The surface covered by this binder was largely helical: a hydrophobic patch of leucine, phenylalanine, methionine and valine, bordered by tyrosines and charged side chains. It belonged to a BlaI/MecI/CopY family transcriptional regulator from Pseudomonadota, and the binder was a 91-residue miniprotein that met it mainly through three helices.

Target sequence: MKLPDLNKSEYEVLKVIWKQENSSVREVHDRVKSSTTWAYTTTKTHMDRMVKRGLLQRSERDNVFVYQSLVSKPEGIAKMVQYFADRVLEVNYSSLISMFSKSEALSDEEIKKLNSILENEDD

Starting binder: DEEDEEDEEDEEDEEDEFFEFEGLDDEELKEELAIQMERFLRLFMKYGDDDDELRHINRAFKRLFKEDREEIAEVLEELEMLIDVLQKERQ

The two are predicted to dock like this:
Amino acid sequence: MKLPDLNKSEYEVLKVIWKQENSSVREVHDRVKSSTTWAYTTTKTHMDRMVKRGLLQRSERDNVFVYQSLVSKPEGIAKMVQYFADRVLEVNYSSLISMFSKSEALSDEEIKKLNSILENEDD
Amino acid sequence: DEEDEEDEEDEEDEEDEFFEFEGLDDEELKEELAIQMERFLRLFMKYGDDDDELRHINRAFKRLFKEDREEIAEVLEELEMLIDVLQKERQ
């Protein structure tokens, strides 16, 4: 309940914003259209729904709406990691975390946070 | 010059769900599963340390081909995201 269970669309948007906070709809759209087939209005709809869902916050800068993430990357992927380790691979999630560390997909700080999140989920 | 704040771009489907695999029949879906499983196994061989775990993962993947369409589709979406996280942008 405290952790989001991101769908693919939400992940694509957050991936952009985690790299550049305060992105506009246009900036997100330009980054996602290489990996998706979204029209501009589709991107805007996803982002507005994510504000309603509490994943993003919208504010205004220089007469343009910009968006900030309300979910860190470790928080956003924690459910996916848990699901995949437990239900699909049937391995301890530490194996996936080791892969993230060795690939440098997550920073040391992000790894520590992810471990903390997943340990608390075991309660 | 007066800008319109948002062109009323095409009223695309608002409920445009992200259904990469929607148009695939069962055989095509399983073929896509095999492709994504191979991508993950390559990453595990590169960044994992344990041959016993690799063998275990391969067996777990083979069991997935026996699942129904809905389970396979769910796994595919999660696997695609997991692979994307593992393939972070080049440093």

All structures and outcomes here were computed, not measured, and real binding may differ. Each round mutated the incumbent, the best design so far, and mutations were carried forward only when they improved on it.

With F44E/L64F, in round 1, the binder was predicted to hold the target far less firmly. Phe44 in its first helix had rested against target Met99, while Leu64 in its second had grazed target Val88. The variant could not be placed reliably. A charge beside the hydrophobic patch was a plausible cause, but the added bulk at position 64 may also have mattered.

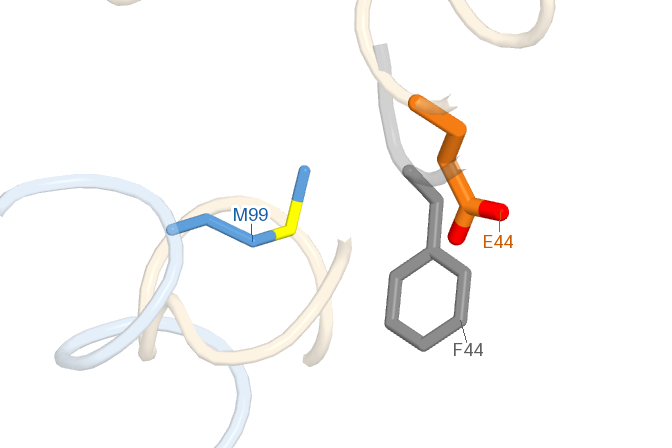
F44E beside target Met99, with the variant overlaid on the incumbent's pose; the old side chain is gray, the new one orange and the target's residues blue. Here and below, any dashes link polar atoms that lie close in one sampled model; a bond that most other predictions lack is treated as absent in the text.

In round 2, the binder with D49E matched the incumbent in predicted binding. The longer loop side chain kept the salt bridge to target Lys102 and also lay against it, and the binder shifted. Either acid appeared able to reach this flexible lysine.

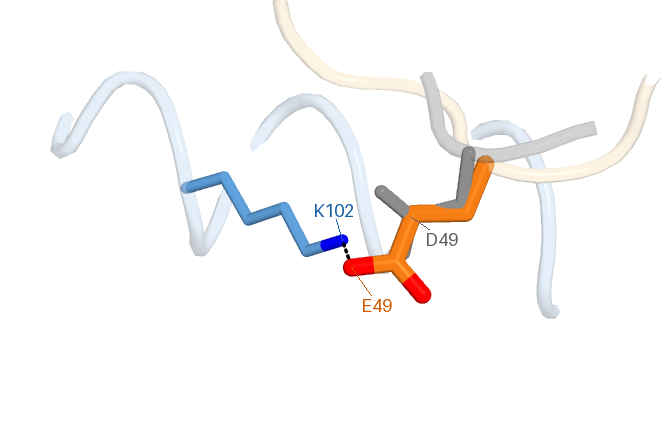
D49E beside target Lys102.

Round 3 brought D16L, and predicted binding persisted unchanged. The aspartate, in the binder's long acidic opening loop, had no stable partner. Leucine leaned on target His46, so a new contact did not guarantee a gain.

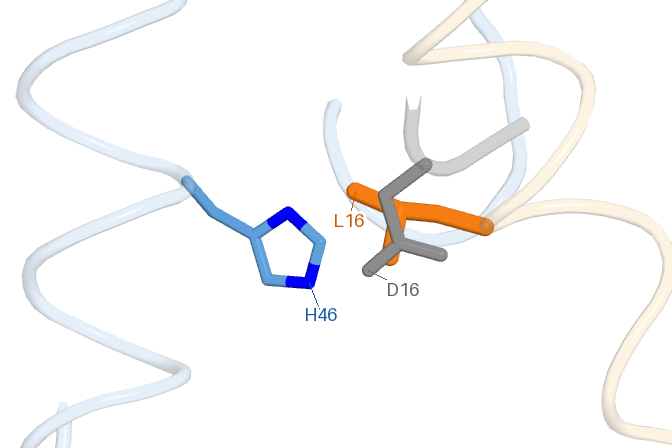
D16L near target His46, with the old binder overlaid on the new pose.

With H56L/Q91T, in round 4, the modelled hold on the target was far weaker. His56, in the binder's second helix, had hydrogen-bonded to the backbone of target Leu89 and Glu90 and rested on the latter, whereas the binder's terminal Gln91 had no lasting contact. No dependable binding arrangement remained. Leucine's side chain cannot form those bonds, which made H56L the likelier culprit, although it was never tested alone.

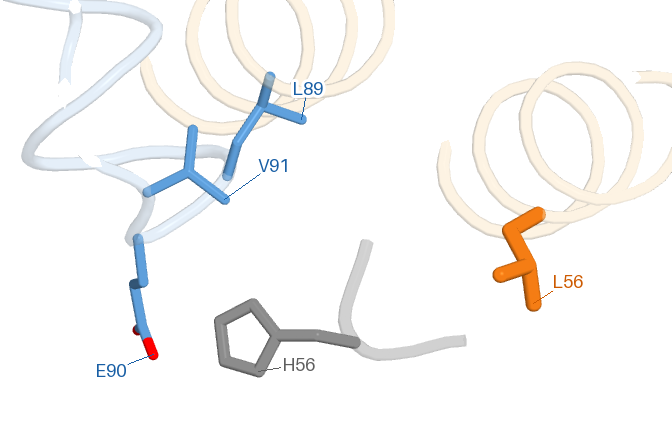
H56L with target Leu89, Glu90 and Val91, the variant overlaid on the incumbent's pose.

In round 5, the binder with E9A was predicted to match the incumbent. Neither side chain engaged the target consistently from this loop position, so there was apparently little to lose.

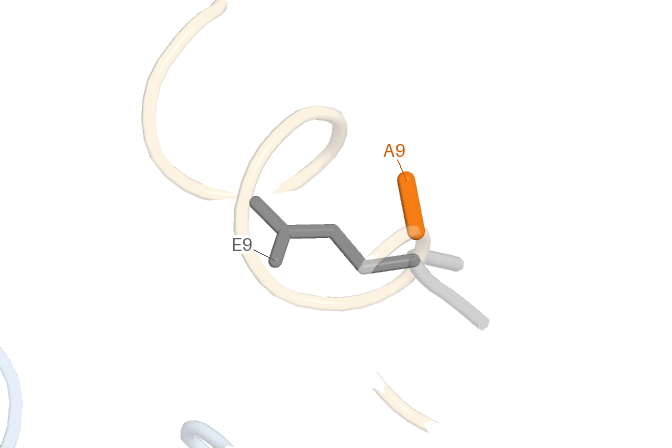
E9A, with the old binder overlaid on the new pose and no target residue near enough to draw.

Round 6 introduced E15F/E20R, and computed binding stayed about level. Binder loop position 15 had no regular partner before or after, while Arg20 gave up the salt bridge that Glu20 had made with target Lys8. That bridge seemed dispensable.

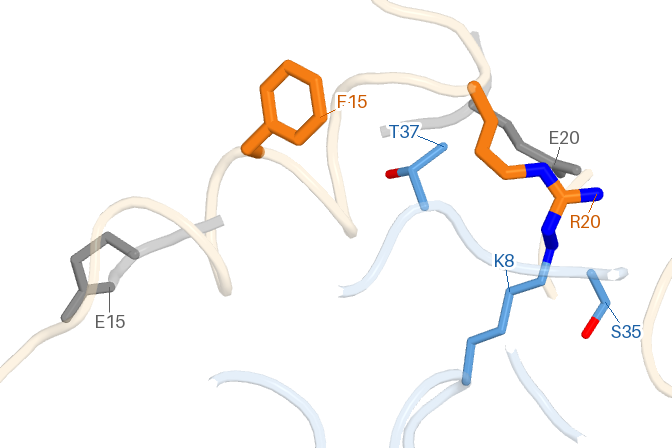
E15F/E20R with target Lys8, Ser35 and Thr37, the old binder overlaid on the new pose.

With D49Y/K88R, in round 7, the binder was expected to hold about as firmly. Its Tyr49 lost the salt bridge to target Lys102. In another loop, Lys88 had lain against target Glu104 and Ala105, and Arg88 kept only Glu104 but formed a salt bridge to it. The binder shifted, and its Glu53 left target Val91. Gains and losses may have cancelled.

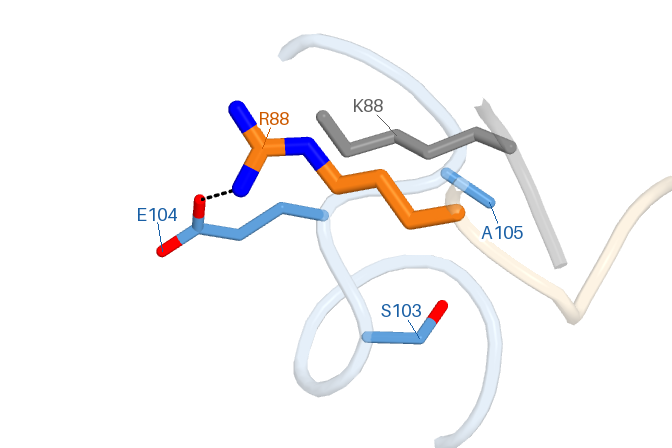
K88R with target Ser103, Glu104 and Ala105.

In round 8, the binder with F40M/E78D underperformed the incumbent in predicted binding. Phe40, in the first helix, had nestled among target Phe84, Leu89, Leu96 and Met99, but methionine only brushed Phe84 and Met99. In the third helix, Glu78 had touched target Tyr83 near the like-charged Asp5, whereas Asp78 lay against Met80 and Phe84. Among other adjustments, binder Phe44 reached target Leu89 and Leu96, and binder Leu82 lost target Phe100. Removing a well-embedded aromatic ring probably hurt, though the mutations were not separated.

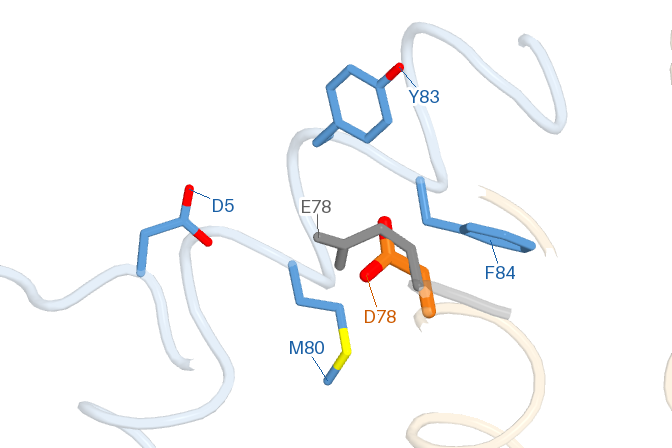
E78D with target Asp5, Met80, Tyr83 and Phe84.

Round 9 tried I57V/E89R, and predicted binding deteriorated sharply. Ile57, in the binder's second helix, had contacted target Leu89 and Val91, and the binder's loop residue Glu89 had just reached target Lys19. The variant found no convincing placement. Lost hydrophobic contact, a positive charge near that lysine, or both could have been responsible.

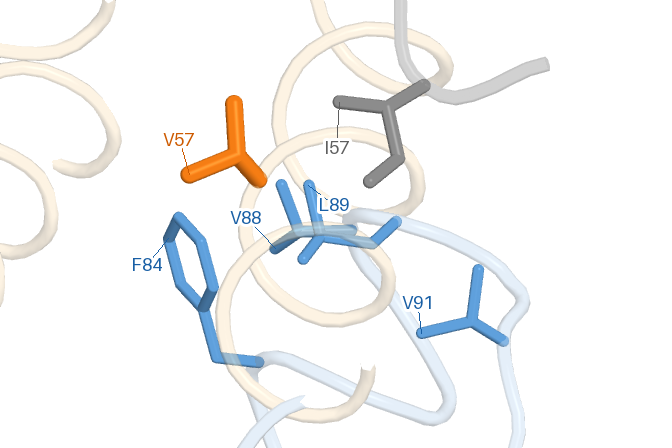
I57V with target Phe84, Val88, Leu89 and Val91, the variant overlaid on the incumbent's pose.

With I57V alone, in round 10, the binder was predicted to hold about as firmly as the incumbent. The smaller valine kept target Leu89 and let go of Val91. The preceding collapse therefore seemed to require E89R, alone or in combination, despite that position's faint contact.

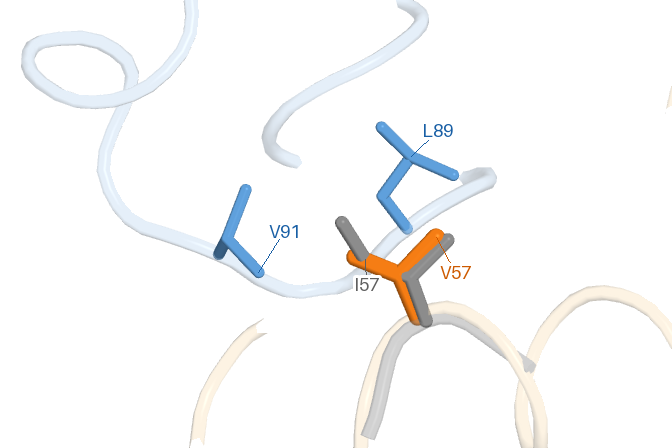
I57V with target Leu89 and Val91.

In round 11, the binder with E78Y matched the incumbent's computed binding. Tyrosine replaced the like-charge pairing with target Asp5 by a hydrogen bond and spread across target Met80, Tyr83 and Phe84, while binder Met81 also gained Met80. These attractive contacts did not explain the flat result.

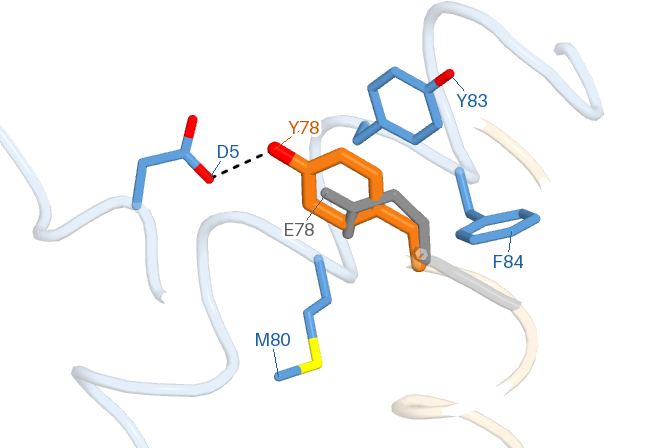
E78Y with target Asp5, Met80, Tyr83 and Phe84.

Round 12 brought R63A, and modelled binding deteriorated greatly. Arg63, in the binder's second helix, had formed a salt bridge with target Glu90, and with alanine the binder had no trustworthy pose. A positive partner for Glu90 appeared important, perhaps especially in so acidic a binder.

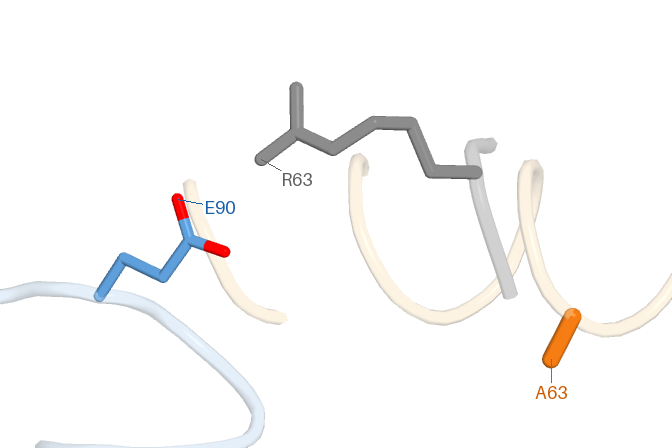
R63A beside target Glu90, with the variant overlaid on the incumbent's pose.

With D84E, in round 13, the predicted hold was about as firm as before. This third-helix residue kept its salt bridge to target Lys15, but lost its hydrogen bond and packing with target Tyr11 and approached the like-charged Glu12. The exact geometry here seemed to matter little.

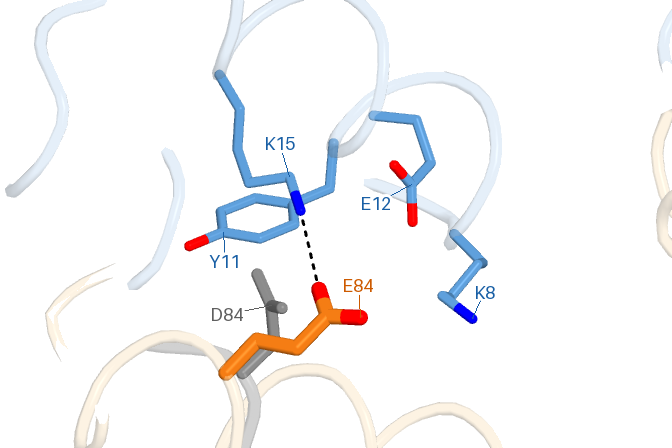
D84E with target Lys8, Tyr11, Glu12 and Lys15.

In round 14, the binder with A60R/E78R was predicted to outbind the incumbent, until then still the starting design, and replaced it. Ala60, in the second helix, had touched only target Leu89. Arg60 kept that contact, hydrogen-bonded to the backbone of target Arg87 and Val88, and lay along Glu90 in a salt bridge. Arg78 turned the repulsion from target Asp5 into a salt bridge and rested on Phe84 as well as Tyr83. Arginine's long stem and charged tip probably suited these borders between greasy and acidic surface, but neither mutation could be credited separately.

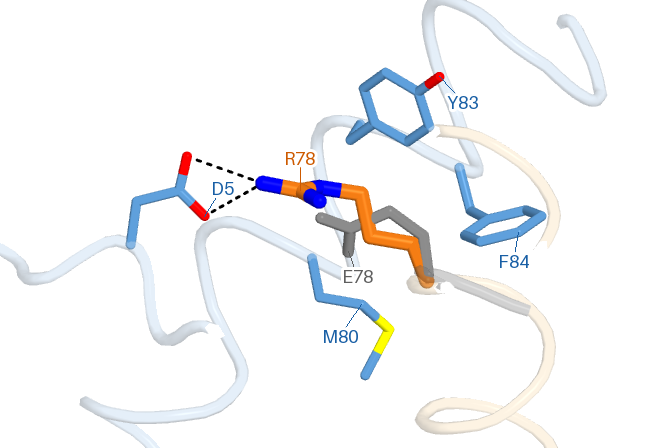
E78R with target Asp5, Met80, Tyr83 and Phe84.

Round 15 added E15N to the new incumbent, and expected binding persisted unchanged. Like glutamate and phenylalanine before it, asparagine found no lasting partner from this loop position.

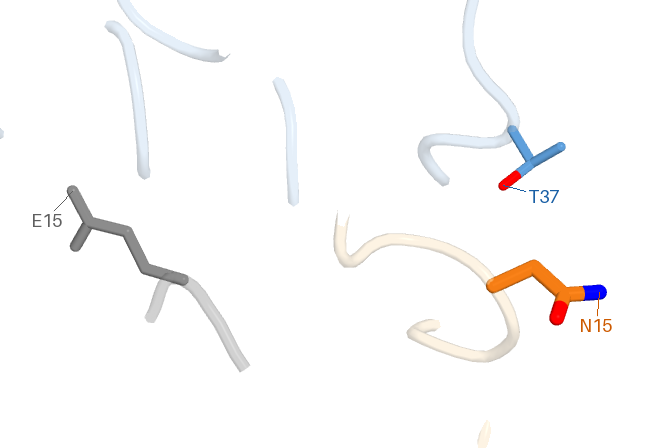
E15N near target Thr37, with the old binder overlaid on the new pose.

With L82I, in round 16, the binder was predicted to hold the target more firmly, and it became the incumbent. In the third helix, Leu82 had contacted target Met80, Phe84 and Phe100, and isoleucine exchanged Phe100 for Val81. As the binder shifted, its Glu74 gained a hydrogen bond to target Tyr83, and its Arg78 gained one to the backbone of target Leu6. Binder Glu53, Val75 and Glu77 lost contacts with target Val91, Val88 and the Lys8 backbone, respectively. Branching closer to the main chain may have seated the helix better overall.

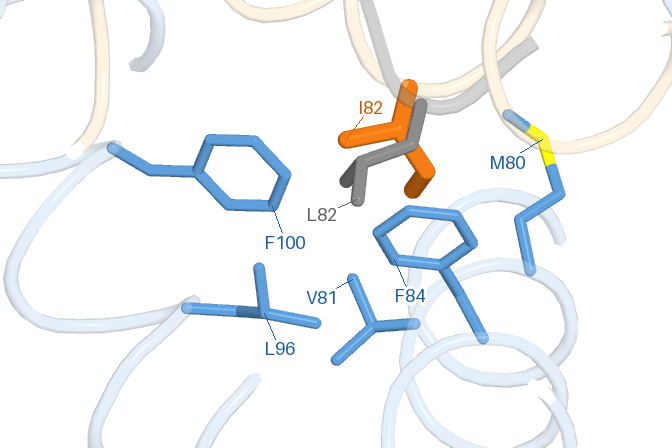
L82I with target Met80, Val81, Phe84, Leu96 and Phe100.

In round 17, the binder with M81R fell far short of the incumbent's predicted binding. Met81, in the third helix, had fitted among target Asn7, Lys8, Tyr11 and Met80, whereas arginine made no stable contact. The binder moved, losing interactions with target Val91, Tyr83 and Lys8 from other positions. A partly hydrophobic niche beside a lysine was probably a poor home for a positive charge.

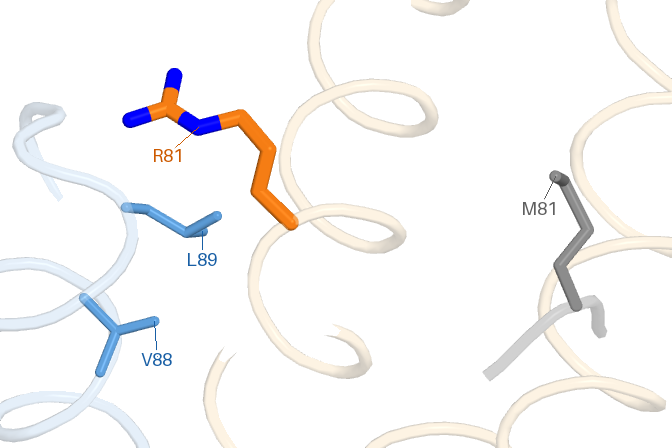
M81R with target Val88 and Leu89, the old binder overlaid on the new pose.

Round 18 introduced G48L/L79F, and computed binding stayed about the same. The binder's loop residue Gly48 had skimmed target Met99, while leucine lay against both Met99 and Ser95. In the third helix, Phe79 kept leucine's contact with target Phe84 and added Val88. The binder shifted and its Glu53 regained target Val91, but its Asp49, Ile57 and Arg78 parted from target Lys102, Leu89 and Val88, respectively. The extra bulk seemed merely to trade contacts.

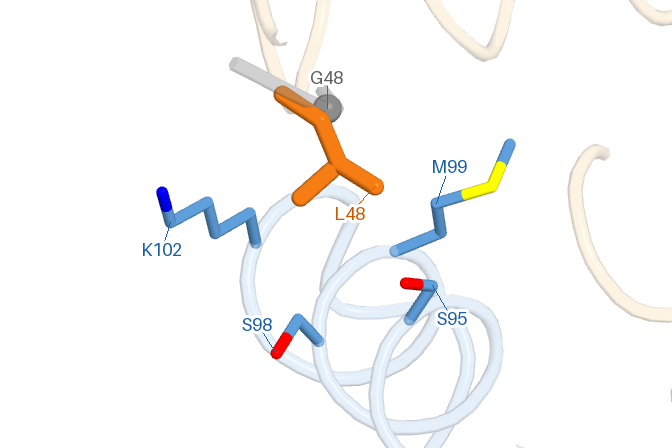
G48L with target Ser95, Ser98, Met99 and Lys102.

The best design overall carried A60R/E78R/L82I. Its interface was modelled with confidence, and it was predicted to bind far better than the starting binder.

Final binder: DEEDEEDEEDEEDEEDEFFEFEGLDDEELKEELAIQMERFLRLFMKYGDDDDELRHINRRFKRLFKEDREEIAEVLERLEMIIDVLQKERQ

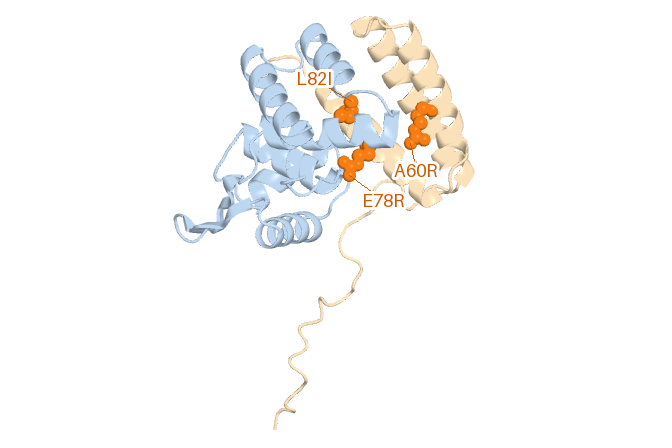
The final complex, with the target pale blue, the binder pale orange and the side chains of A60R/E78R/L82I as orange spheres.

The predictions favored a binder that covered target Met80, Phe84, Leu89, Leu96 and Met99 with well-fitting hydrophobic side chains. On the binder, the clearest cases were methionine over arginine at 81 and isoleucine over leucine at 82. Paired mutations also suggested keeping Phe40 and Phe44, while position 57 accepted isoleucine or valine.

Around that patch, the predictions favored positive charges facing target Glu90 and Asp5, supplied together by binder Arg60 and Arg78, and probably a hydrogen-bonding histidine at 56. Binder Arg63 mattered in the starting design, although its salt bridge was absent from the final interface. The changes to avoid were arginine at binder position 81, leaving target Glu90 without a positive partner and, less certainly, an acid at binder position 44 or arginine at 89. Mutations in the acidic opening loop brought no predicted gain.